A tyrosine on one helix of the target, an XRE family transcriptional regulator from Lachnospiraceae, meets both chains of the starting antibody Fv. A proline, an aspartate and a largely hydrophobic helical face lie nearby. All structures and binding effects described here are computed, and none is measured.

Target sequence: MEITHRVVDYIQKHHLSAEEIAGKTGVAGEILSGKVQRGLNASEFLAICSYLKVDPYDFYDRSSEEWRKGC

Starting design: VH: EVQLVESGGGLVQPGGSLRLSCAASGFTFSSYATHWVRQAPGKGLEWVASITDDGNRIYYADSVKGRFTISADTSKNTAYLQMNSLRAEDTAVYYCARQPISLEDFKFGAPYWGQGTLVTVSS VL: DIQMTQSPSSLSASVGDRVTITCRASQSVFRGLAWYQQKPGKAPKLLIYSASSLQSGVPSRFSGSRSGTDFTLTISSLQPEDFATYYCQQGLIVPYTFGQGTKVEIK

Folding the sequences together gives this model.
């Protein structure tokens, strides 16, 4: 759920269209608008990152050790 | 113990069809993508197709779109590659690979590979 | 499509040498790159995932690094079992393209 929250916040902060992202990725728009409790699964998360051309690791807690390398 | 075993390769004439299988064992309930990767004799690796284990995301290389169909049967823990309208340039060893996909431990790279199955397309 | 250009295509080296192989992506793939080793007649083996992370069971003489769209695989002290072909692959943006491979041979 925390990754989903961060993706929703990213979409809102950057004024992106949840409708457009849903249409292009096939991810349910209600997840992207934060209207439901179901979070993204891994394949949905990756599809969004691929469409938006963002590093999936940017959505992780910076206190996590295993992914902070190479950035 | 995790194992992937490809089967279904063989000799086929151009225009023919084959169905490859990728049988998995030793995996429990997990979220994975399955990939088909081929390697023509003496050549490099070429990604062919991918499917997520829930069947919701399916991708193909342009060279095989419309001719190949990737699918999965979770009750048999097996993925398939249906290859139709085969051409000489489809001759290769076909590997299946499995990549864990998890929000908690996402990693770019496939740690699990089968031994490969040879497909020869020749008159 | 993202093109992955490996260099060199082949190299000859002696046991104990430091070996460096590079892979350049035609567009940014961030950390969405893996390095594989392949020996004749065998399946590829994952060495490095997510550009720089060492896969479990892989010797620490292997390392990966990234600078922008340039990725490097380094073998700090080449061993007899390291003579193989090495491939990079990006896994972020479909199609998931491989580099053309780098063959490492004994000198």
């Amino acid at each position: 759920m925390e990754i989903t929250h961060r993706v929703v916040d990213y979409i809102q902060k950057h004024h992106l269209s949840a409708e457009e992202i849903a249409g292009k990725t096939g991810v349910a728009g209600e997840i992207l608008s934060g209207k439901v409790q179901r979070g993204l699964n891994a394949s949905e998360f990756l599809a969004i990152c691929s469409y938006l051309k963002v590093d999936p690791y940017d959505f992780y807690d910076r206190s996590s050790e295993e992914w902070r390398k190479g950035c | 113990e995790v194992q992937l075993v490809e089967s279904g390769g063989g000799l086929v004439q151009p225009g023919g069809s084959l169905r490859l299988s990728c049988a998995a064992s030793g995996f429990t309930f997990s979220s994975y993508a399955t990939h088909w990767v081929r390697q023509a004799p003496g050549k490099g690796l070429e990604w062919v197709a991918s499917i997520t284990d829930d069947g919701n995301r399916i991708y193909y290389a342009d060279s095989v779109k419309g001719r190949f169909t990737i699918s999965a049967d979770t009750s048999k823990n097996t993925a398939y590659l249906q290859m139709n309208s085969l051409r000489a340039e489809d001759t290769a060893v076909y590997y299946c690979a499995r990549q864990p996909i998890s929000l908690e431990d996402f990693k770019f790279g496939a740690p699990y590979w089968g031994q490969g199955t040879l497909v020869t397309v020749s008159s | 499509d993202i093109q992955m250009t490996q260099s060199p295509s082949s190299l000859s080296a002696s046991v104990g040498d430091r070996v460096t192989i590079t892979c350049r992506a035609s567009q940014s793939v961030f950390r969405g790159l893996a390095w594989y080793q392949q020996k004749p007649g065998k399946a590829p083996k994952l060495l490095i995932y997510s550009a720089s992370s060492l896969q479990s069971g892989v010797p620490s003489r292997f390392s990966g690094s990234r600078s922008g769209t340039d990725f490097t695989l380094t073998i700090s002290s080449l061993q007899p079992e390291d003579f193989a072909t090495y491939y990079c692959q990006q896994g972020l943006i479909v199609p998931y393209t491989f580099g053309q491979g780098t063959k490492v041979e004994i000198k």

Numbering is sequential along each chain. Binder residues are marked heavy-chain or light-chain, and all others belong to the target. The starting design is the first lead.

## Candidate 1: CDR-H3 and CDR-L2

With heavy-chain S102A + light-chain S52A, predicted affinity falls. Heavy-chain Ser102 only grazes Ala42 and Tyr60, and light-chain Ser52 has no lasting contact. Both lose a hydroxyl and the variant cannot be placed reliably, which such marginal contacts do not explain.

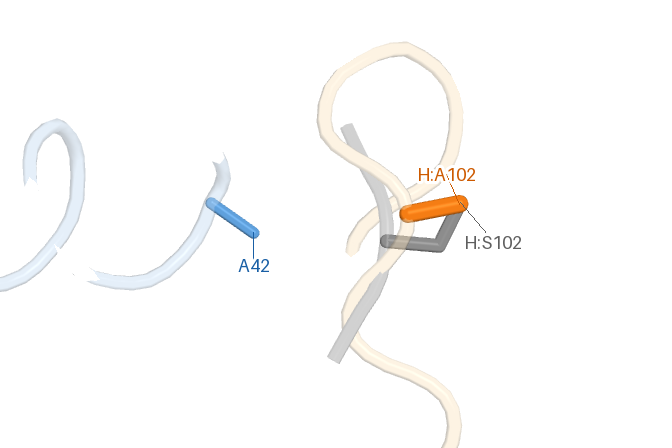
Heavy-chain S102A near Ala42, with the old side chain gray, the new one orange and target residues blue. Here and below, any dashes link polar atoms that lie close in one sampled model; some don't hold up in repeat predictions, and the text doesn't count them.

## Candidate 2: CDR-L1

Light-chain F30W greatly underperforms the current lead in silico. Light-chain Phe30 rests against the loop of Lys53, Val54 and Asp55. Tryptophan keeps the aromatic character but yields no dependable binding geometry, suggesting that its larger ring does not fit there.

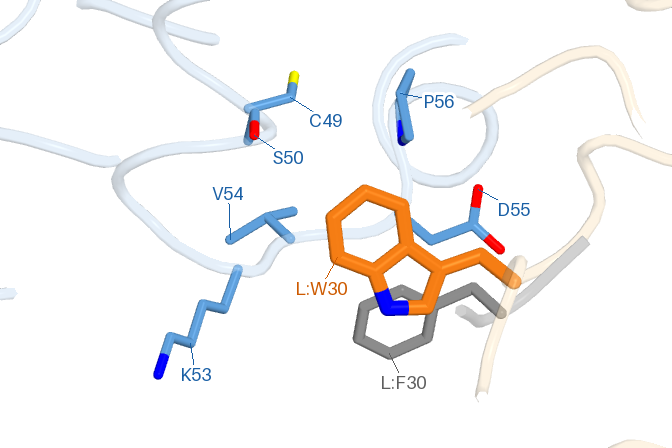
Light-chain F30W beside Lys53, Val54 and Asp55.

## Candidate 3: CDR-H2 and CDR-L2

Heavy-chain R57G + light-chain S50R is computed to be unfavorable. Heavy-chain Arg57 hydrogen-bonds to the Thr25 backbone and leans on Ser43, while light-chain Ser50 both touches and hydrogen-bonds to Tyr57. The variant's placement is uncertain. Glycine removes a side chain and arginine may crowd the tyrosine, so either could be responsible.

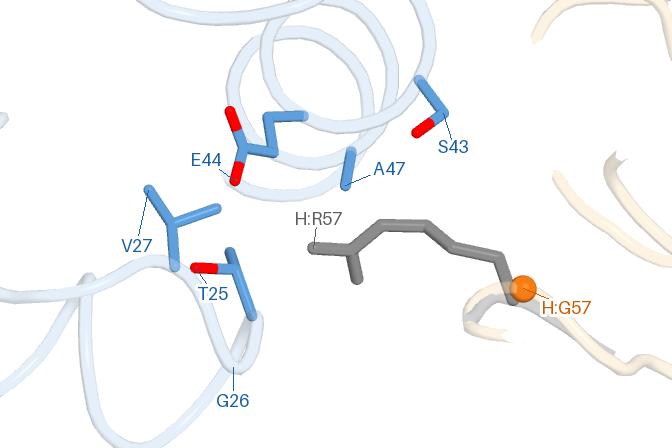
Heavy-chain R57G near Thr25 and Ser43, overlaid on the earlier design's pose.

## Candidate 4: CDR-L1 and CDR-L3

Predicted affinity decreases with light-chain R31K + I93D. Light-chain Arg31 forms a salt bridge with Asp55 and lies against Tyr57, whereas light-chain Ile93 just brushes Ser50. Lysine preserves the charge, and aspartate adds one where the side chain was hydrophobic. No clear complex emerges, and the effects cannot be separated.

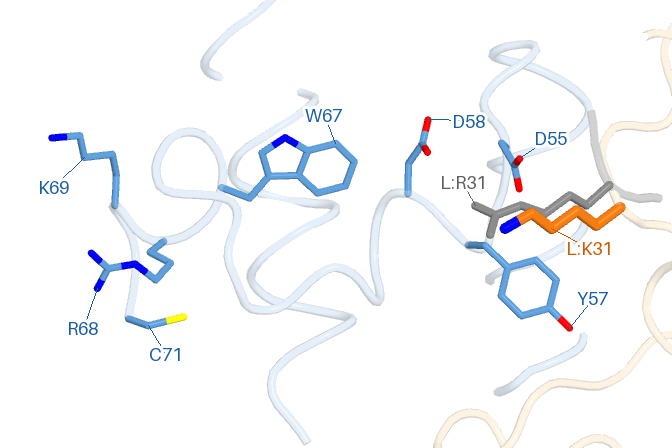
Light-chain R31K with Asp55, Tyr57 and Asp58.

## Candidate 5: CDR-L1 and CDR-L2

Light-chain F30N + S50Y scores far below the current lead in silico. The new contacts are unresolved, but asparagine probably covers less of the Lys53 to Asp55 loop than phenylalanine does. Tyrosine may also be too bulky where the small light-chain serine meets Tyr57.

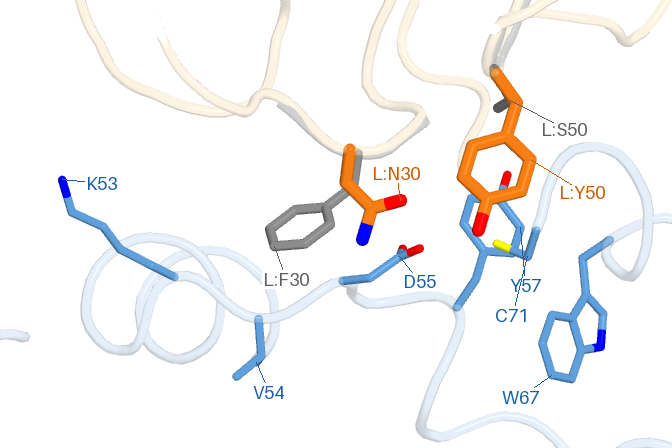
Light-chain F30N + S50Y near Lys53, Val54, Asp55 and Tyr57, overlaid on the earlier design's pose.

## Candidate 6: CDR-H2

Heavy-chain R57W makes predicted affinity fall sharply. The arginine's contacts with Thr25 and Ser43 give way to an ill-defined interface. This lone mutation suggests that a rigid indole cannot replace a long, flexible hydrogen-bond donor reaching for the target's backbone.

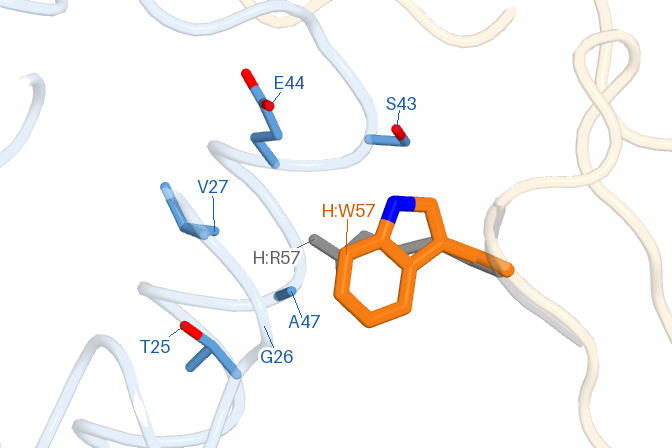
Heavy-chain R57W near Thr25 and Ser43, overlaid on the earlier design's pose.

## Candidate 7: CDR-H3

Heavy-chain D105N leaves predicted affinity essentially unchanged. Neither aspartate nor asparagine engages the target consistently, so the charge appears to matter little. The mutation is not kept.

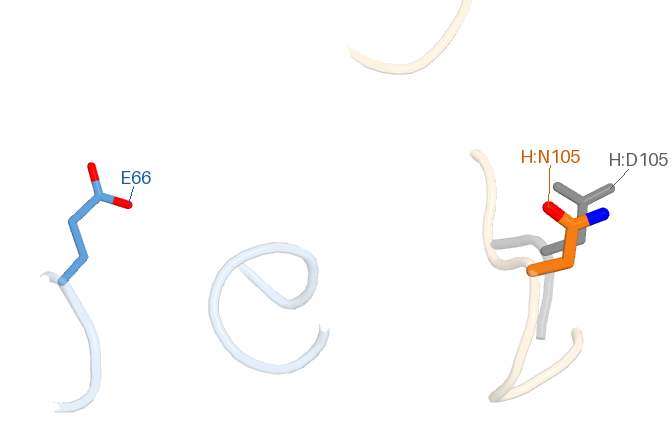
Heavy-chain D105N with Glu66.

## Candidate 8: CDR-H3 and CDR-L3

Heavy-chain L103V + light-chain L92I is computed to be strongly unfavorable. Heavy-chain Leu103 nestles against Asn41, Ala42 and Phe45, and light-chain Leu92 against Pro56. Their backbones hydrogen-bond to Tyr60 and Ser50, respectively. The variant finds no convincing arrangement, perhaps because both replacements branch next to the backbone, altering reach and loop shape.

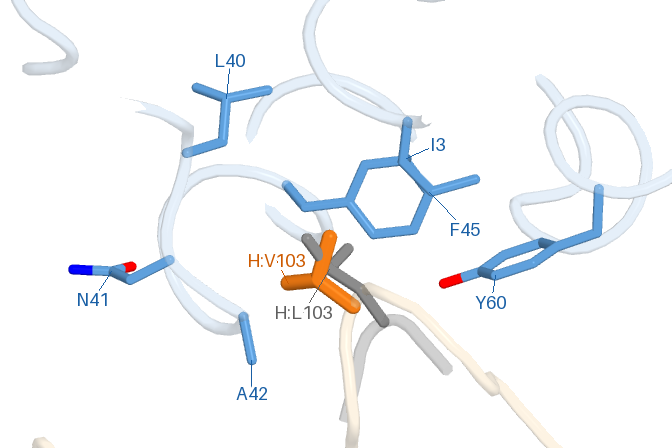
Heavy-chain L103V among Asn41, Ala42, Phe45 and Tyr60.

## Candidate 9: CDR-L1 and CDR-L3

Light-chain R31H + L92I underperforms in silico. Histidine is shorter than the arginine that reaches Asp55 and is mostly neutral, while isoleucine reshapes the side chain facing Pro56. The binding mode is unclear. L92I recurs from the previous candidate, making it suspect, though it is never tested alone.

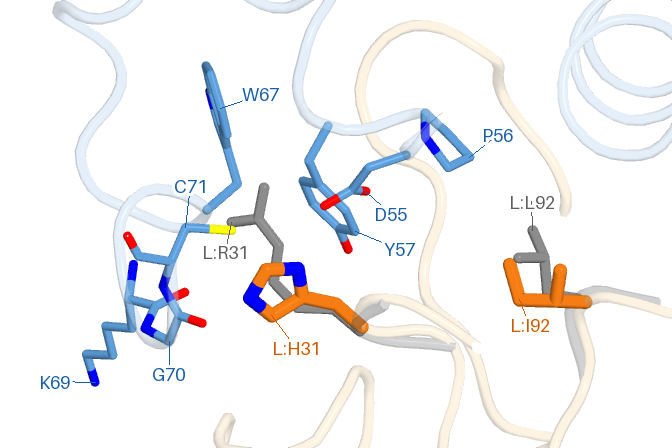
Light-chain R31H + L92I near Asp55, Pro56 and Tyr57, overlaid on the earlier design's pose.

## Candidate 10: CDR-H2

For heavy-chain T52N + R57K, predicted affinity decreases. Heavy-chain Thr52 skims Ser43, where the larger asparagine may lack room. Lysine keeps the arginine's charge but may not reproduce its hydrogen bond to Thr25. Without a trustworthy model of the complex, neither explanation can be singled out.

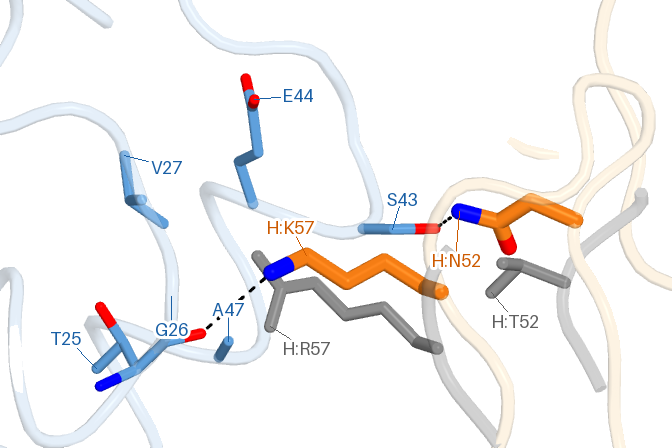
Heavy-chain T52N + R57K near Thr25, Ser43 and Glu44.

## Candidate 11: CDR-H3 and CDR-L1

Heavy-chain F106Y + light-chain R31D scores far below the current lead in silico. Heavy-chain Phe106 lies on Leu46, and its backbone hydrogen-bonds to Tyr57. Tyrosine adds a hydroxyl at this hydrophobic contact, while aspartate reverses the charge facing Asp55. The variant's contacts are indeterminate, and the pair alone cannot show which change costs more.

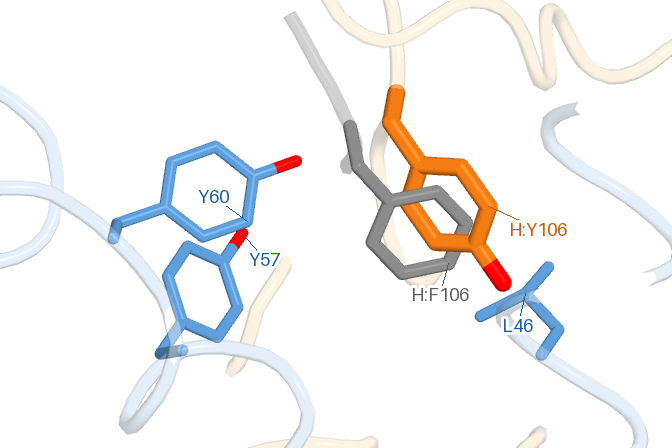
Heavy-chain F106Y with Leu46, Tyr57 and Tyr60, overlaid on the earlier design's pose.

## Candidate 12: CDR-H2

With heavy-chain T52S, predicted affinity rises. Serine touches Ser43 as lightly as threonine does, but heavy-chain Arg57 now also rests on Glu44. Removing a methyl group may let the loop settle closer to the target. This candidate becomes the current lead.

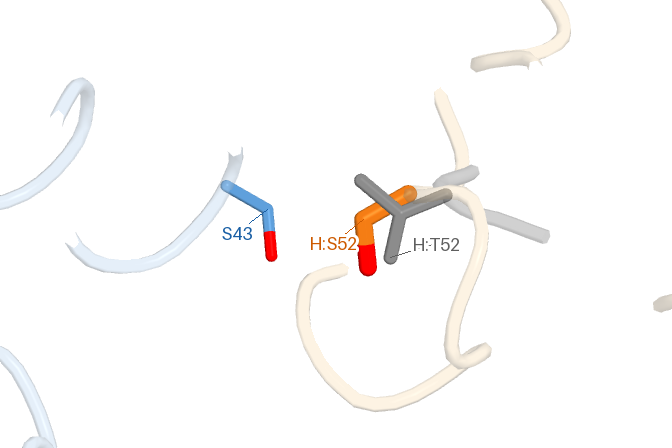
Heavy-chain T52S beside Ser43.

## Candidate 13: CDR-H2 and CDR-L1

Heavy-chain S52L + light-chain R31S lowers predicted affinity steeply. In the current lead, light-chain Arg31 pairs with Asp55 and Asp58 and touches Tyr57, and serine cannot form those salt bridges. Leucine adds bulk near Ser43, where less bulk has just helped. Crowding is plausible, but the variant cannot be positioned with confidence and neither mutation is isolated.

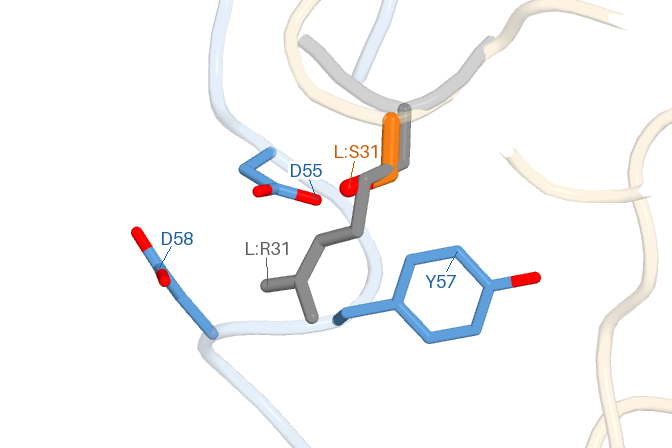
Light-chain R31S with Asp55, Tyr57 and Asp58.

## Candidate 14: CDR-H3 and CDR-L3

Heavy-chain I101L + light-chain I93L outperforms the current lead in silico. Heavy-chain Leu101 keeps the contact with Ala42, and light-chain Leu93 now sits firmly against Ser50. Heavy-chain Leu103 trades Asn41 and Ala42 for Ile3, while heavy-chain Phe106 leaves Pro56 and gains a backbone hydrogen bond to Tyr60. Moving the branch points outward may improve the fit, though the credit cannot be divided. Both mutations are carried forward.

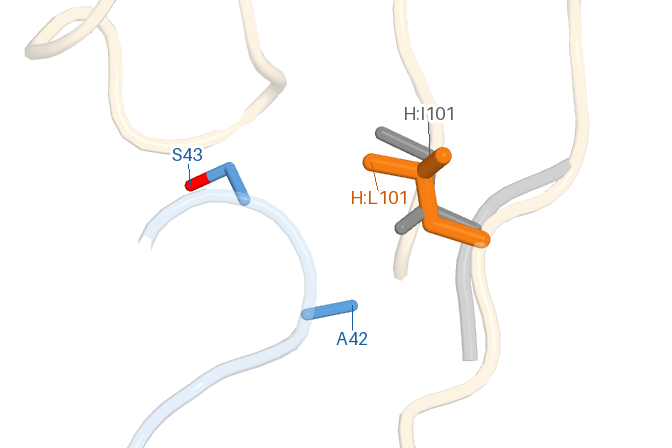
Heavy-chain I101L beside Ala42 and Ser43.

## Candidate 15: CDR-L1

Light-chain Q27R is computed to be about neutral. The glutamine hydrogen-bonds to Lys53, whereas arginine makes no persistent contact, and Ala42 passes from heavy-chain Leu101 to heavy-chain Leu103. The lost hydrogen bond seems to be worth little, and the current lead stands.

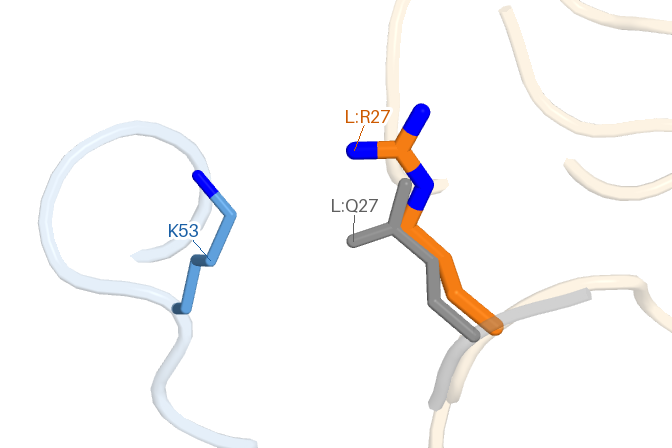
Light-chain Q27R near Lys53.

## Candidate 16: CDR-H1 and CDR-L3

Predicted affinity increases with heavy-chain A33V + light-chain L92F. Valine comes just within reach of Ser43, where alanine had no stable contact. Phenylalanine retains the backbone hydrogen bond to Ser50 and extends the packing from Pro56 to Cys49 and Ser50.

Heavy-chain Leu103 regains Asn41 and Ala42. Heavy-chain Phe106 adds Phe45 but loses its hydrogen bond to Tyr60, and heavy-chain Arg57 loses a contact with Ala47. The ring's broader coverage could explain the gain, although the valine may contribute. Both join the current lead.

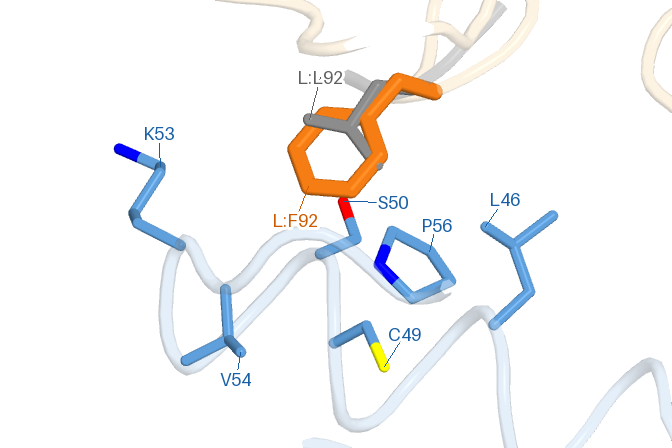
Light-chain L92F among Cys49, Ser50 and Pro56.

## Candidate 17: CDR-L1

Light-chain R31D scores level with the current lead in silico. Aspartate gives up the salt bridge to Asp55 and sits near that like charge, but it stays against Tyr57 and pairs with Arg68. Light-chain Phe92 also picks up Leu46. These gains may offset the loss, and the mutation is not kept. The Asp55 bridge thus looks replaceable in this background, so the earlier losses involving this position may owe much to the accompanying mutations.

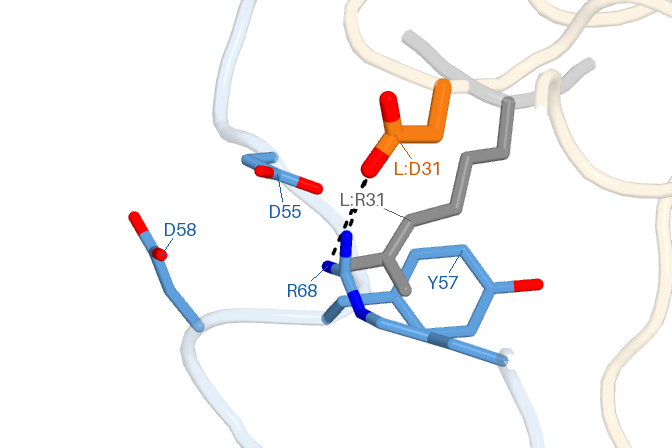
Light-chain R31D with Asp55, Tyr57, Asp58 and Arg68.

## What the target asks of a binder

Candidate 16 is the best design overall, carrying heavy-chain A33V + T52S + I101L and light-chain L92F + I93L. It far outperforms the starting design in silico, and its interface is modelled with confidence.

Final design: VH: EVQLVESGGGLVQPGGSLRLSCAASGFTFSSYVTHWVRQAPGKGLEWVASISDDGNRIYYADSVKGRFTISADTSKNTAYLQMNSLRAEDTAVYYCARQPLSLEDFKFGAPYWGQGTLVTVSS VL: DIQMTQSPSSLSASVGDRVTITCRASQSVFRGLAWYQQKPGKAPKLLIYSASSLQSGVPSRFSGSRSGTDFTLTISSLQPEDFATYYCQQGFLVPYTFGQGTKVEIK

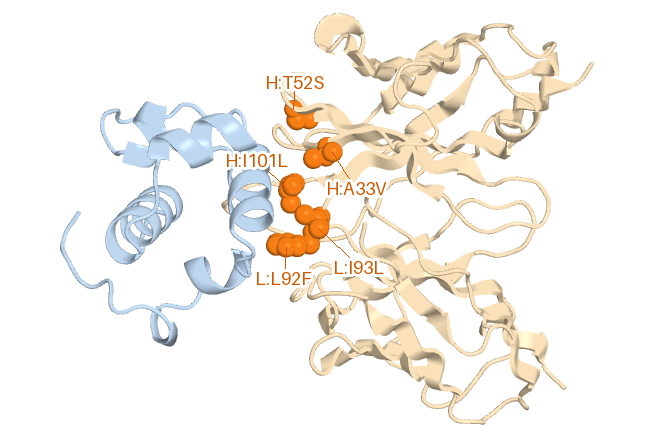
The final complex, with the target pale blue, the binder pale orange and side chains that differ from the start as orange spheres.

The predictions favor hydrophobic coverage of the target's helices. Heavy-chain Leu101 and Leu103 meet Ala42, with the latter also reaching Ile3, Asn41 and Phe45. Heavy-chain Phe106 and Phe108 share Leu46 and Pro56, and light-chain Phe92 extends the patch over Cys49 and Ser50. Light-chain Phe30 covers the Lys53 to Asp55 loop, with light-chain Leu93 also touching Lys53.

Around this core, the predictions favor heavy-chain Arg57 reaching the Thr25 backbone, a small heavy-chain Ser52 near Ser43, and light-chain Ser50 hydrogen-bonding to Tyr57. Heavy-chain Asp54 adds a hydrogen bond to Asn41. Light-chain position 31 touches Tyr57 as either arginine or aspartate, and heavy-chain D105N and light-chain Q27R matter little.

The clearest computed penalties come from tryptophan at light-chain position 30 or heavy-chain position 57. Evidence from paired mutations is weaker, but it argues against bulk at heavy-chain position 52 or light-chain position 50, tyrosine at heavy-chain position 106, and branching next to the backbone at heavy-chain position 103 or light-chain position 92.